A protein surface that mixes exposed hydrocarbon with charges of both signs poses an awkward problem: a binder must cover the greasy patches without burying a charge that has no partner. The site considered here, on a terminase small subunit from an unclassified Caudoviricetes phage, was of this kind. Its helices displayed methionine, leucine, histidine and glutamate, and an adjoining proline-rich loop carried an arginine.

The target sequence was: MSDLQRIERGHKRAMGWMKNNPGRPMPAHIKRSLNEFHALEELRLQQQDKRALEDWERDPRPVEEKGVPPVPSGRQVVLPPHLAHGMIRALAELNARQEAANG

The starting binder, an antibody Fv, was: VH: EVQLVESGGGLVQPGGSLRLSCAASEFTISNYVMSWVRQAPGKGLEWVSVIIRSRYVAYADSVKGRFTISRDSSKNTLYLQMNSLRAEDTAVYYCAREEYNGGFAYWGQGTLVTVSS VL: DIQMTQPPSPLFASVGDRVTITCRASQSIIAKLAWYQQKPGKAPKLLIYKAWNLQSGVPSRFSGSGSETEFTLTISSLQPDDFATYYCQQYYRFPYTFGQGTKVEIK

Here is the predicted structure of the unmutated complex.
Amino acid sequence: MSDLQRIERGHKRAMGWMKNNPGRPMPAHIKRSLNEFHALEELRLQQQDKRALEDWERDPRPVEEKGVPPVPSGRQVVLPPHLAHGMIRALAELNARQEAANG
Amino acid sequence: EVQLVESGGGLVQPGGSLRLSCAASEFTISNYVMSWVRQAPGKGLEWVSVIIRSRYVAYADSVKGRFTISRDSSKNTLYLQMNSLRAEDTAVYYCAREEYNGGFAYWGQGTLVTVSS
Amino acid sequence: DIQMTQPPSPLFASVGDRVTITCRASQSIIAKLAWYQQKPGKAPKLLIYKAWNLQSGVPSRFSGSGSETEFTLTISSLQPDDFATYYCQQYYRFPYTFGQGTKVEIK
């Protein structure tokens, strides 16, 4: 099971738990699953912001024609080093899945 | 203790300009994400602008092109330059420090800006 | 832009009541949600960050829950000090946006 599949399964389980236990304090393992999925989504947003800025910078037109540079959509995320490889692999797989679906 | 003190509010005619200041104490303002948030009399909270420690700024659509957020690290002070003021800009303006995990934990007392003929 | 929707104001309650205030986001904000309390003439006070984390110095009768698009703030036993207006706010994407506020008033 890939890192992406594990993260997605954990998120689905956590969302199901919350639906079935409204108003109850969340157990630590549910919080961990949500936090892991949320970190992946934050990295995806960061990647989108970075690509948008890079595309704007590569556009050779004068600033007066191409407009203002894109702003970040949110705050930057800094991953703990021990999570970085798994999250990077999960993000790469997500991107590959998205390209295949669009293609 | 962390403190934020806004100043520079007052009465201004439509089309006028005003600069708000937010003096920070007990922390270095350039190390934090800082925002301006406003509240029209009797109304809810509206986020206005943010500056992220290095060079990124963002604005609410209602103020883009008219308002400029900036800071002066030597004075440990955040600014909001407001040009082309309109009646709908009338509000109490707060500066706020965003915490690492999110949320505005520290706010100033606010400074009132009234835009009226 | 992400719209944050809170229930109609005011919400009438009595001391001792369990009070639940909801907040809905127009798209997923994961858990990038804060709750604030505001009393007349004062700056907002942060209660909850990251949807379910209690800010330091906030009484334990306050709690938060939710993820993605639906969130709740709960006051387990309303105290006289809790009559105020409550705002949710997303910090997932700029522009940051607040709900319209829910005023808790004495019944």

All structures and binding changes described here came from computer prediction, with nothing measured at the bench. Numbering runs sequentially along each chain, not by an antibody convention. Binder residues are marked heavy or light, and residues without a chain label belong to the target. Each candidate was compared with the parent sequence, the best design up to that point.

Incorporating light Y92L was predicted to boost affinity. This CDR-L3 position packed against the helical Leu45 both as tyrosine and as leucine, and heavy Tyr100 gained packing on Arg75. An aliphatic side chain may simply have fitted its aliphatic partner better than the bulkier ring did. This candidate became the parent sequence.

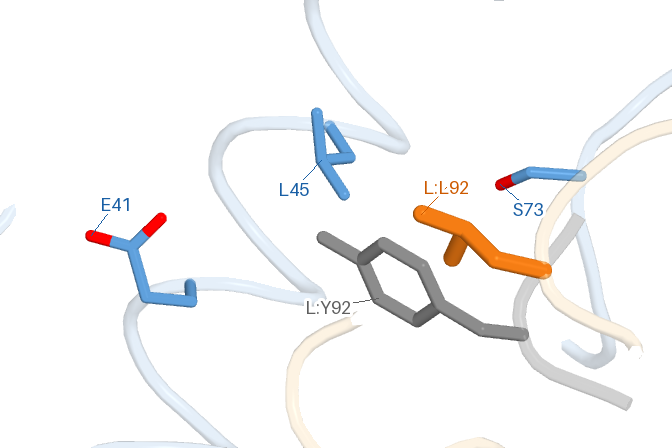
Light Y92L near Glu41, Leu45 and Ser73, with the old side chain gray, the new one orange and target residues blue. Only one of the repeated predictions is pictured each time, with dashes for its possible hydrogen bonds; some don't hold up in repeat predictions, and the text doesn't count them.

As far as predicted binding went, combining heavy Y56I with light I30D and A31D was severely detrimental. Heavy Tyr56 had rested on Pro72, light Ile30 on His38, Glu41 and Leu45, and light Ala31 on His38. The candidate could not be placed reliably on the target and was discarded. Two new carboxylates facing an acidic helix were plausible culprits, although the three swaps were not separated.

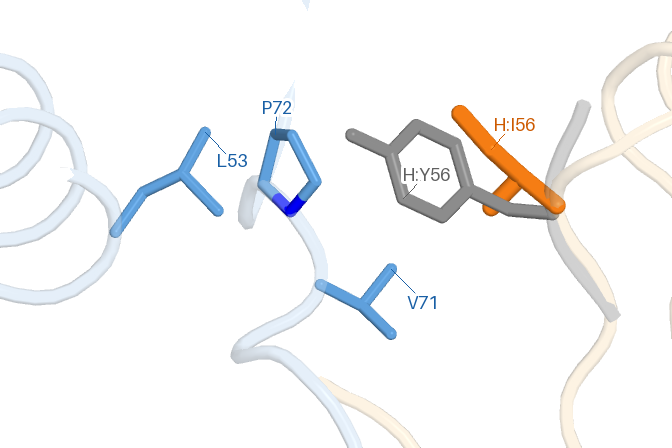
Heavy Y56I, laid onto the parent pose, with Leu53, Val71 and Pro72.

Put simply, light R93Y left the binder sticking about as before in the model. The CDR-L3 arginine had formed a salt bridge with Asp49; the tyrosine packed on Ser73 instead, and heavy Tyr56 reached Pro69. Either the ion pair was worth little or the new packing offset its loss. The parent sequence was retained.

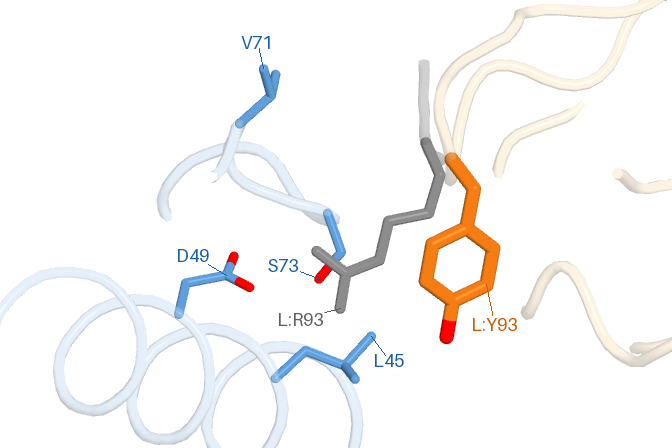
Light R93Y among Leu45, Asp49, Val71 and Ser73.

Light W52T with light R93L greatly weakened predicted binding, and no dependable pose emerged. Light Trp52, in CDR-L2, had spread across Met26, Lys31 and Leu34, a surface that threonine is too small to cover. Since the bridge from light Arg93 to Asp49 had already been given up without evident cost, the missing indole was the likelier cause. Neither swap was kept.

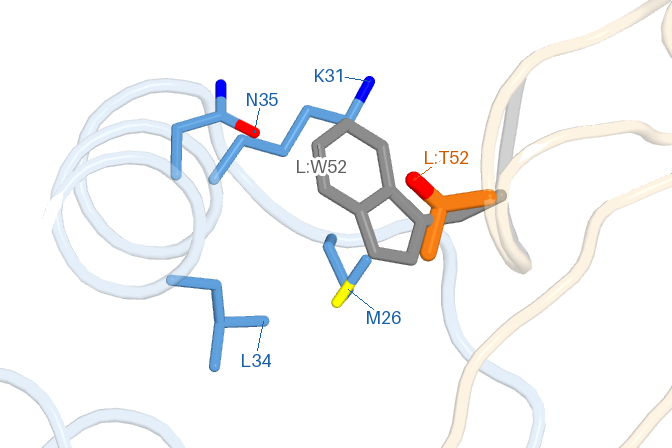
Light W52T, superimposed on the parent pose, with Met26, Lys31, Leu34 and Asn35.

On its own, light A31F amounted to a large loss for computed binding. The CDR-L1 alanine had set its methyl group against His38, whereas the phenylalanine candidate found no convincing placement. There was probably too little room against the helix for a ring, and alanine stayed.

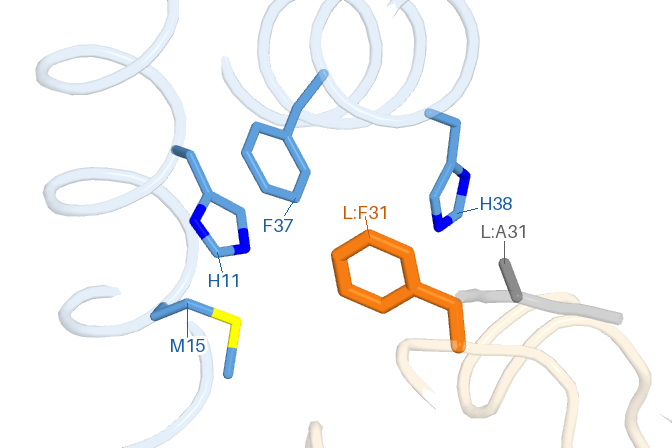
Light A31F beside His11, Met15, Phe37 and His38.

Bearing light K50Y and W52E, the binder was expected to hold the target less strongly. Light Lys50 had only grazed Glu42, and the tyrosine hydrogen-bonded to it. Light Glu52 formed a salt bridge with Lys31, but the tryptophan's packing on Met26, Lys31 and Leu34 was gone and the pose shifted. The new polar contacts apparently could not replace a broad nonpolar one, so the parent sequence stood.

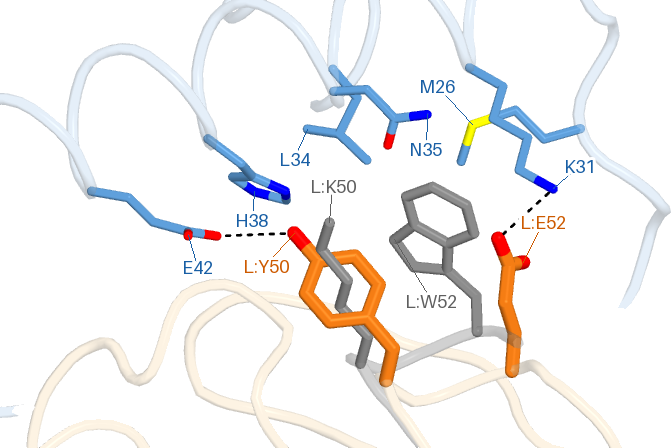
Light W52E and K50Y with Met26, Lys31, Leu34, Asn35, His38 and Glu42.

Incorporating heavy Y100R and light Y91R did not appreciably alter predicted affinity. Heavy Arg100, in CDR-H3, kept the backbone hydrogen bond to Arg75 but traded packing on it for a close like charge. Light Tyr91 had brushed Ser73, and its replacement made no stable contact. Heavy Tyr56 moved from Pro72 to Pro69, and light Leu92 left Leu45. The contacts did not explain why these losses were tolerated, and the swaps were not adopted.

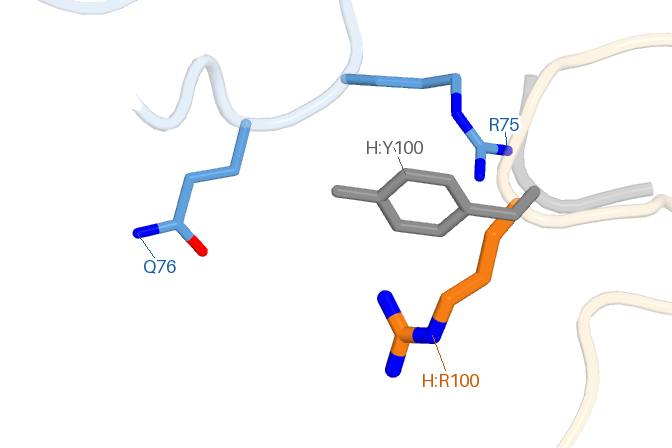
Heavy Y100R next to Arg75 and Gln76.

For modelled binding, heavy E99F together with light K32Y was beneficial. Light Lys32 had packed on Glu42 and formed a salt bridge with it. The tyrosine hydrogen-bonded to Glu42 and packed on both it and Arg75, spanning helix and loop. Light Tyr91 took over packing and backbone hydrogen bonding to Arg75 from heavy Tyr100, while light Glu68 came near the like-charged Glu41. Heavy Glu99 had scarcely met Arg75, and the phenylalanine had no lasting target contact. The ring at light 32 thus offered the readier, though unproven, explanation. Both swaps entered the parent sequence.

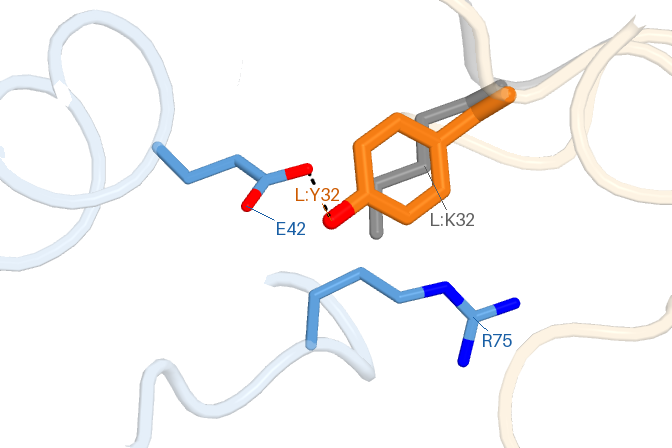
Light K32Y with Glu42 and Arg75.

In plain terms, light Y91Q, L92Q and R93V loosened the predicted grip. Light Gln91 preserved the backbone hydrogen bond to Arg75 but not the ring's packing. Light Gln92 exchanged packing on Leu45 for a hydrogen bond to the Ser73 backbone, and light Val93 gave up the Asp49 bridge. The salt bridge that light Lys50 now made with Glu42 also disappeared. Lost packing along CDR-L3 may have outweighed the added hydrogen bond, and the candidate was dropped.

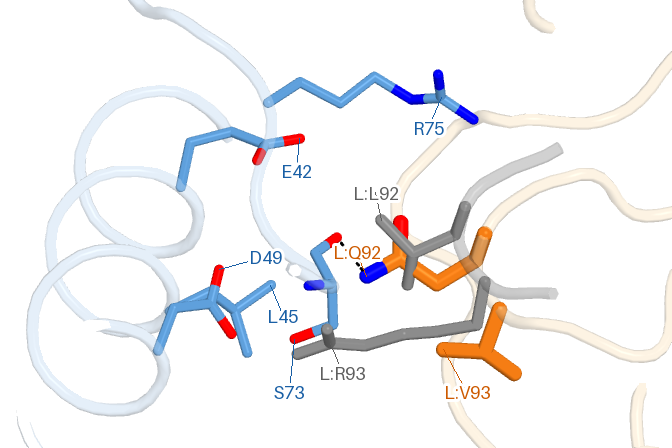
Light L92Q and R93V near Glu42, Leu45, Asp49, Ser73 and Arg75.

Heavy V57A and Y100P, made with light Y32F, improved predicted binding. Light Phe32 still packed on Glu42 and Arg75 without the hydroxyl's hydrogen bond, and light Glu68 lost its hydrogen bond to His11. Heavy 57 skimmed Val71 before and Val68 afterward; heavy Tyr100 had skimmed Gln76, and the proline made no consistent contact. Proline may have stiffened CDR-H3, but the contacts did not account for the gain. All three swaps were carried forward.

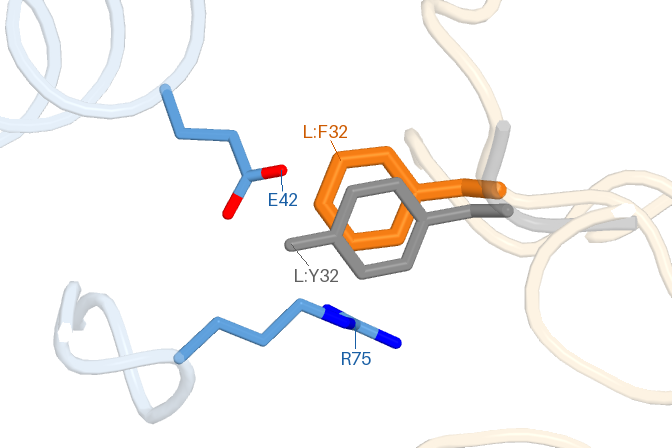
Light Y32F alongside Glu42 and Arg75.

Taken together, heavy Y56H, heavy E98T and light A31T were a large loss for predicted binding. In CDR-H2, heavy His56 packed on Val71 where tyrosine had covered Pro69 and Pro72. Heavy Thr98 forfeited the glutamate's salt bridge with Arg75. Light Thr31 still touched His38, but light Trp52 no longer did, perhaps because the branched side chain crowded the helix. No single swap could be blamed, and none was kept.

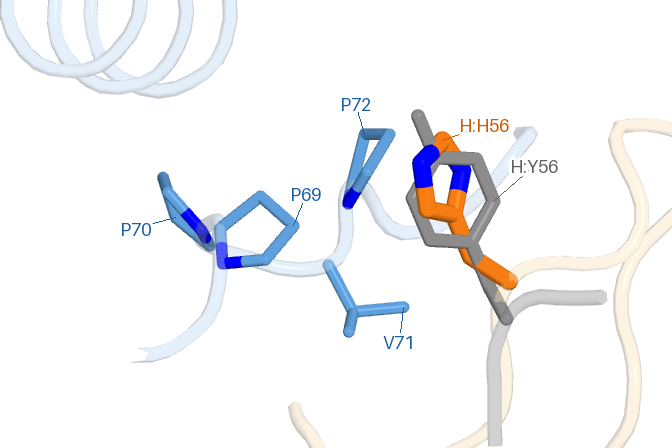
Heavy Y56H beside Pro69, Pro70, Val71 and Pro72.

Bearing light I30P, W52L and F94L, the binder was predicted to bind far less strongly. Light Pro30 retained Glu41 but lost His38. Light Leu52 packed on Lys31 and Leu34 and made a backbone hydrogen bond to Lys31, yet missed Met26 and His38. Light Leu94 met Val71 as phenylalanine had, while the bridge from heavy Glu98 to Arg75 broke. Reduced coverage of the helix probably contributed, and the parent sequence remained.

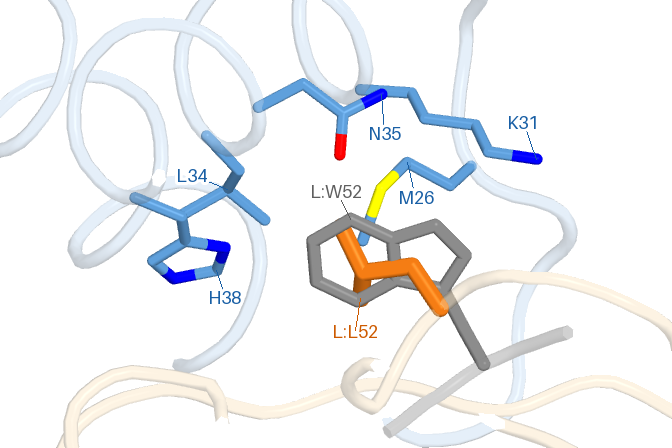
Light W52L with Met26, Lys31, Leu34, Asn35 and His38.

Incorporating heavy Y56I and light F32E reduced predicted affinity. Heavy Ile56 lost the packing on Pro69 and Pro72. Light Glu32 gained a salt bridge with Arg75 but lay close to Glu42, and light Tyr91 lost its backbone hydrogen bond to Arg75. A charge between two opposite charges is liable to repel one while attracting the other, whereas a neutral ring can lie against both. The candidate was set aside.

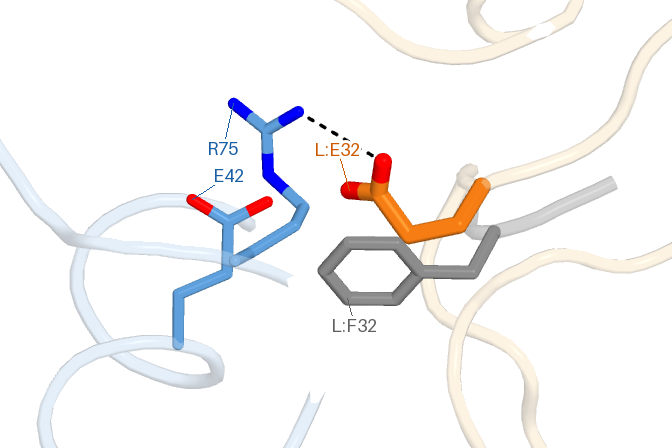
Light F32E together with Glu42 and Arg75.

As far as computed binding was concerned, light F32Y with light F94P was neutral. The restored hydroxyl hydrogen-bonded to Glu42, and the ring kept its packing on Glu42 and Arg75. Light Pro94 only grazed Val71, where phenylalanine had packed, and heavy Asn101 gained a hydrogen bond to the Gln76 backbone. Unless opposing effects cancelled, the hydroxyl mattered little. The parent sequence was unchanged.

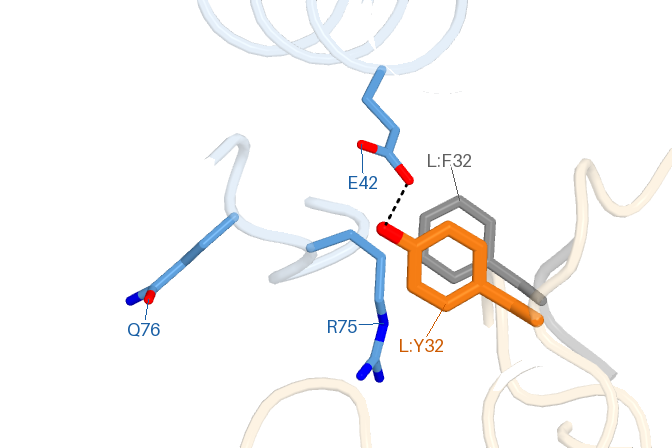
Light F32Y near Glu42, Arg75 and Gln76.

Put simply, heavy Y56I with light R93Y left predicted binding much as it was, and neither was adopted. Heavy Ile56 traded packing on Pro69 and Pro72 for a glancing contact with Val71, while light 93 only brushed Leu45 as either residue. This tolerance suggested that the earlier losses involving heavy Y56I owed more to the acidic swaps in CDR-L1.

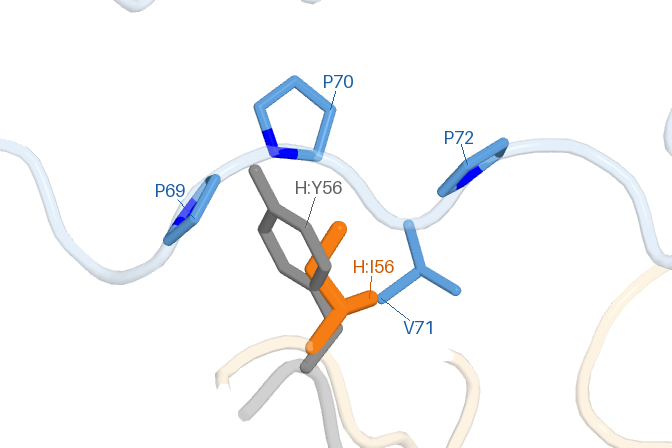
Heavy Y56I with Pro69, Pro70, Val71 and Pro72.

The best design therefore carried heavy V57A, E99F and Y100P and light K32F and Y92L. It was predicted to bind far better than the starting antibody, although its modelled interface was only moderately confident.

Its sequence was: VH: EVQLVESGGGLVQPGGSLRLSCAASEFTISNYVMSWVRQAPGKGLEWVSVIIRSRYAAYADSVKGRFTISRDSSKNTLYLQMNSLRAEDTAVYYCAREFPNGGFAYWGQGTLVTVSS VL: DIQMTQPPSPLFASVGDRVTITCRASQSIIAFLAWYQQKPGKAPKLLIYKAWNLQSGVPSRFSGSGSETEFTLTISSLQPDDFATYYCQQYLRFPYTFGQGTKVEIK

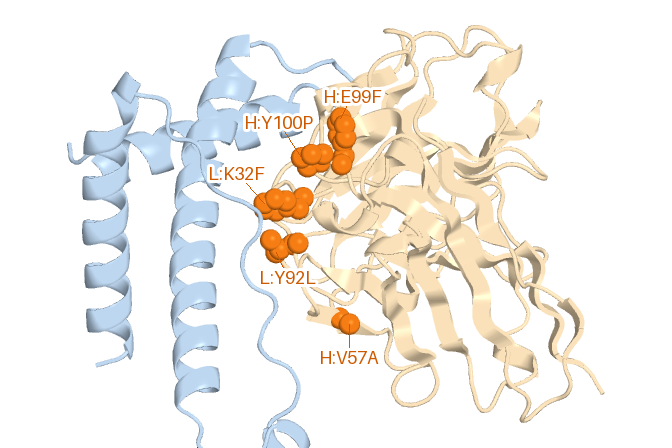
The final complex, with the target pale blue, the binder pale orange and side chains differing from the start as orange spheres.

Overall, the predictions favored closely fitted packing, supplied mostly by the light chain. The target appeared to want tryptophan at light 52 across Met26, Lys31, Leu34 and His38; isoleucine at light 30 and a small alanine at light 31 against His38; an uncharged aromatic ring at light 32 between Glu42 and Arg75; and leucine at light 92 on Leu45. Arg75 was further held by light Tyr91, light Tyr96 and heavy Glu98, and Glu42 paired with light Lys50, although these contributions were never isolated. Heavy 56 and 100 and light 93 and 94 seemed more forgiving. The predictions argued against bulk at light 31 and, from combined swaps, against acids at light 30 to 32, smaller residues at light 52, and trading packed surface for a lone salt bridge or hydrogen bond.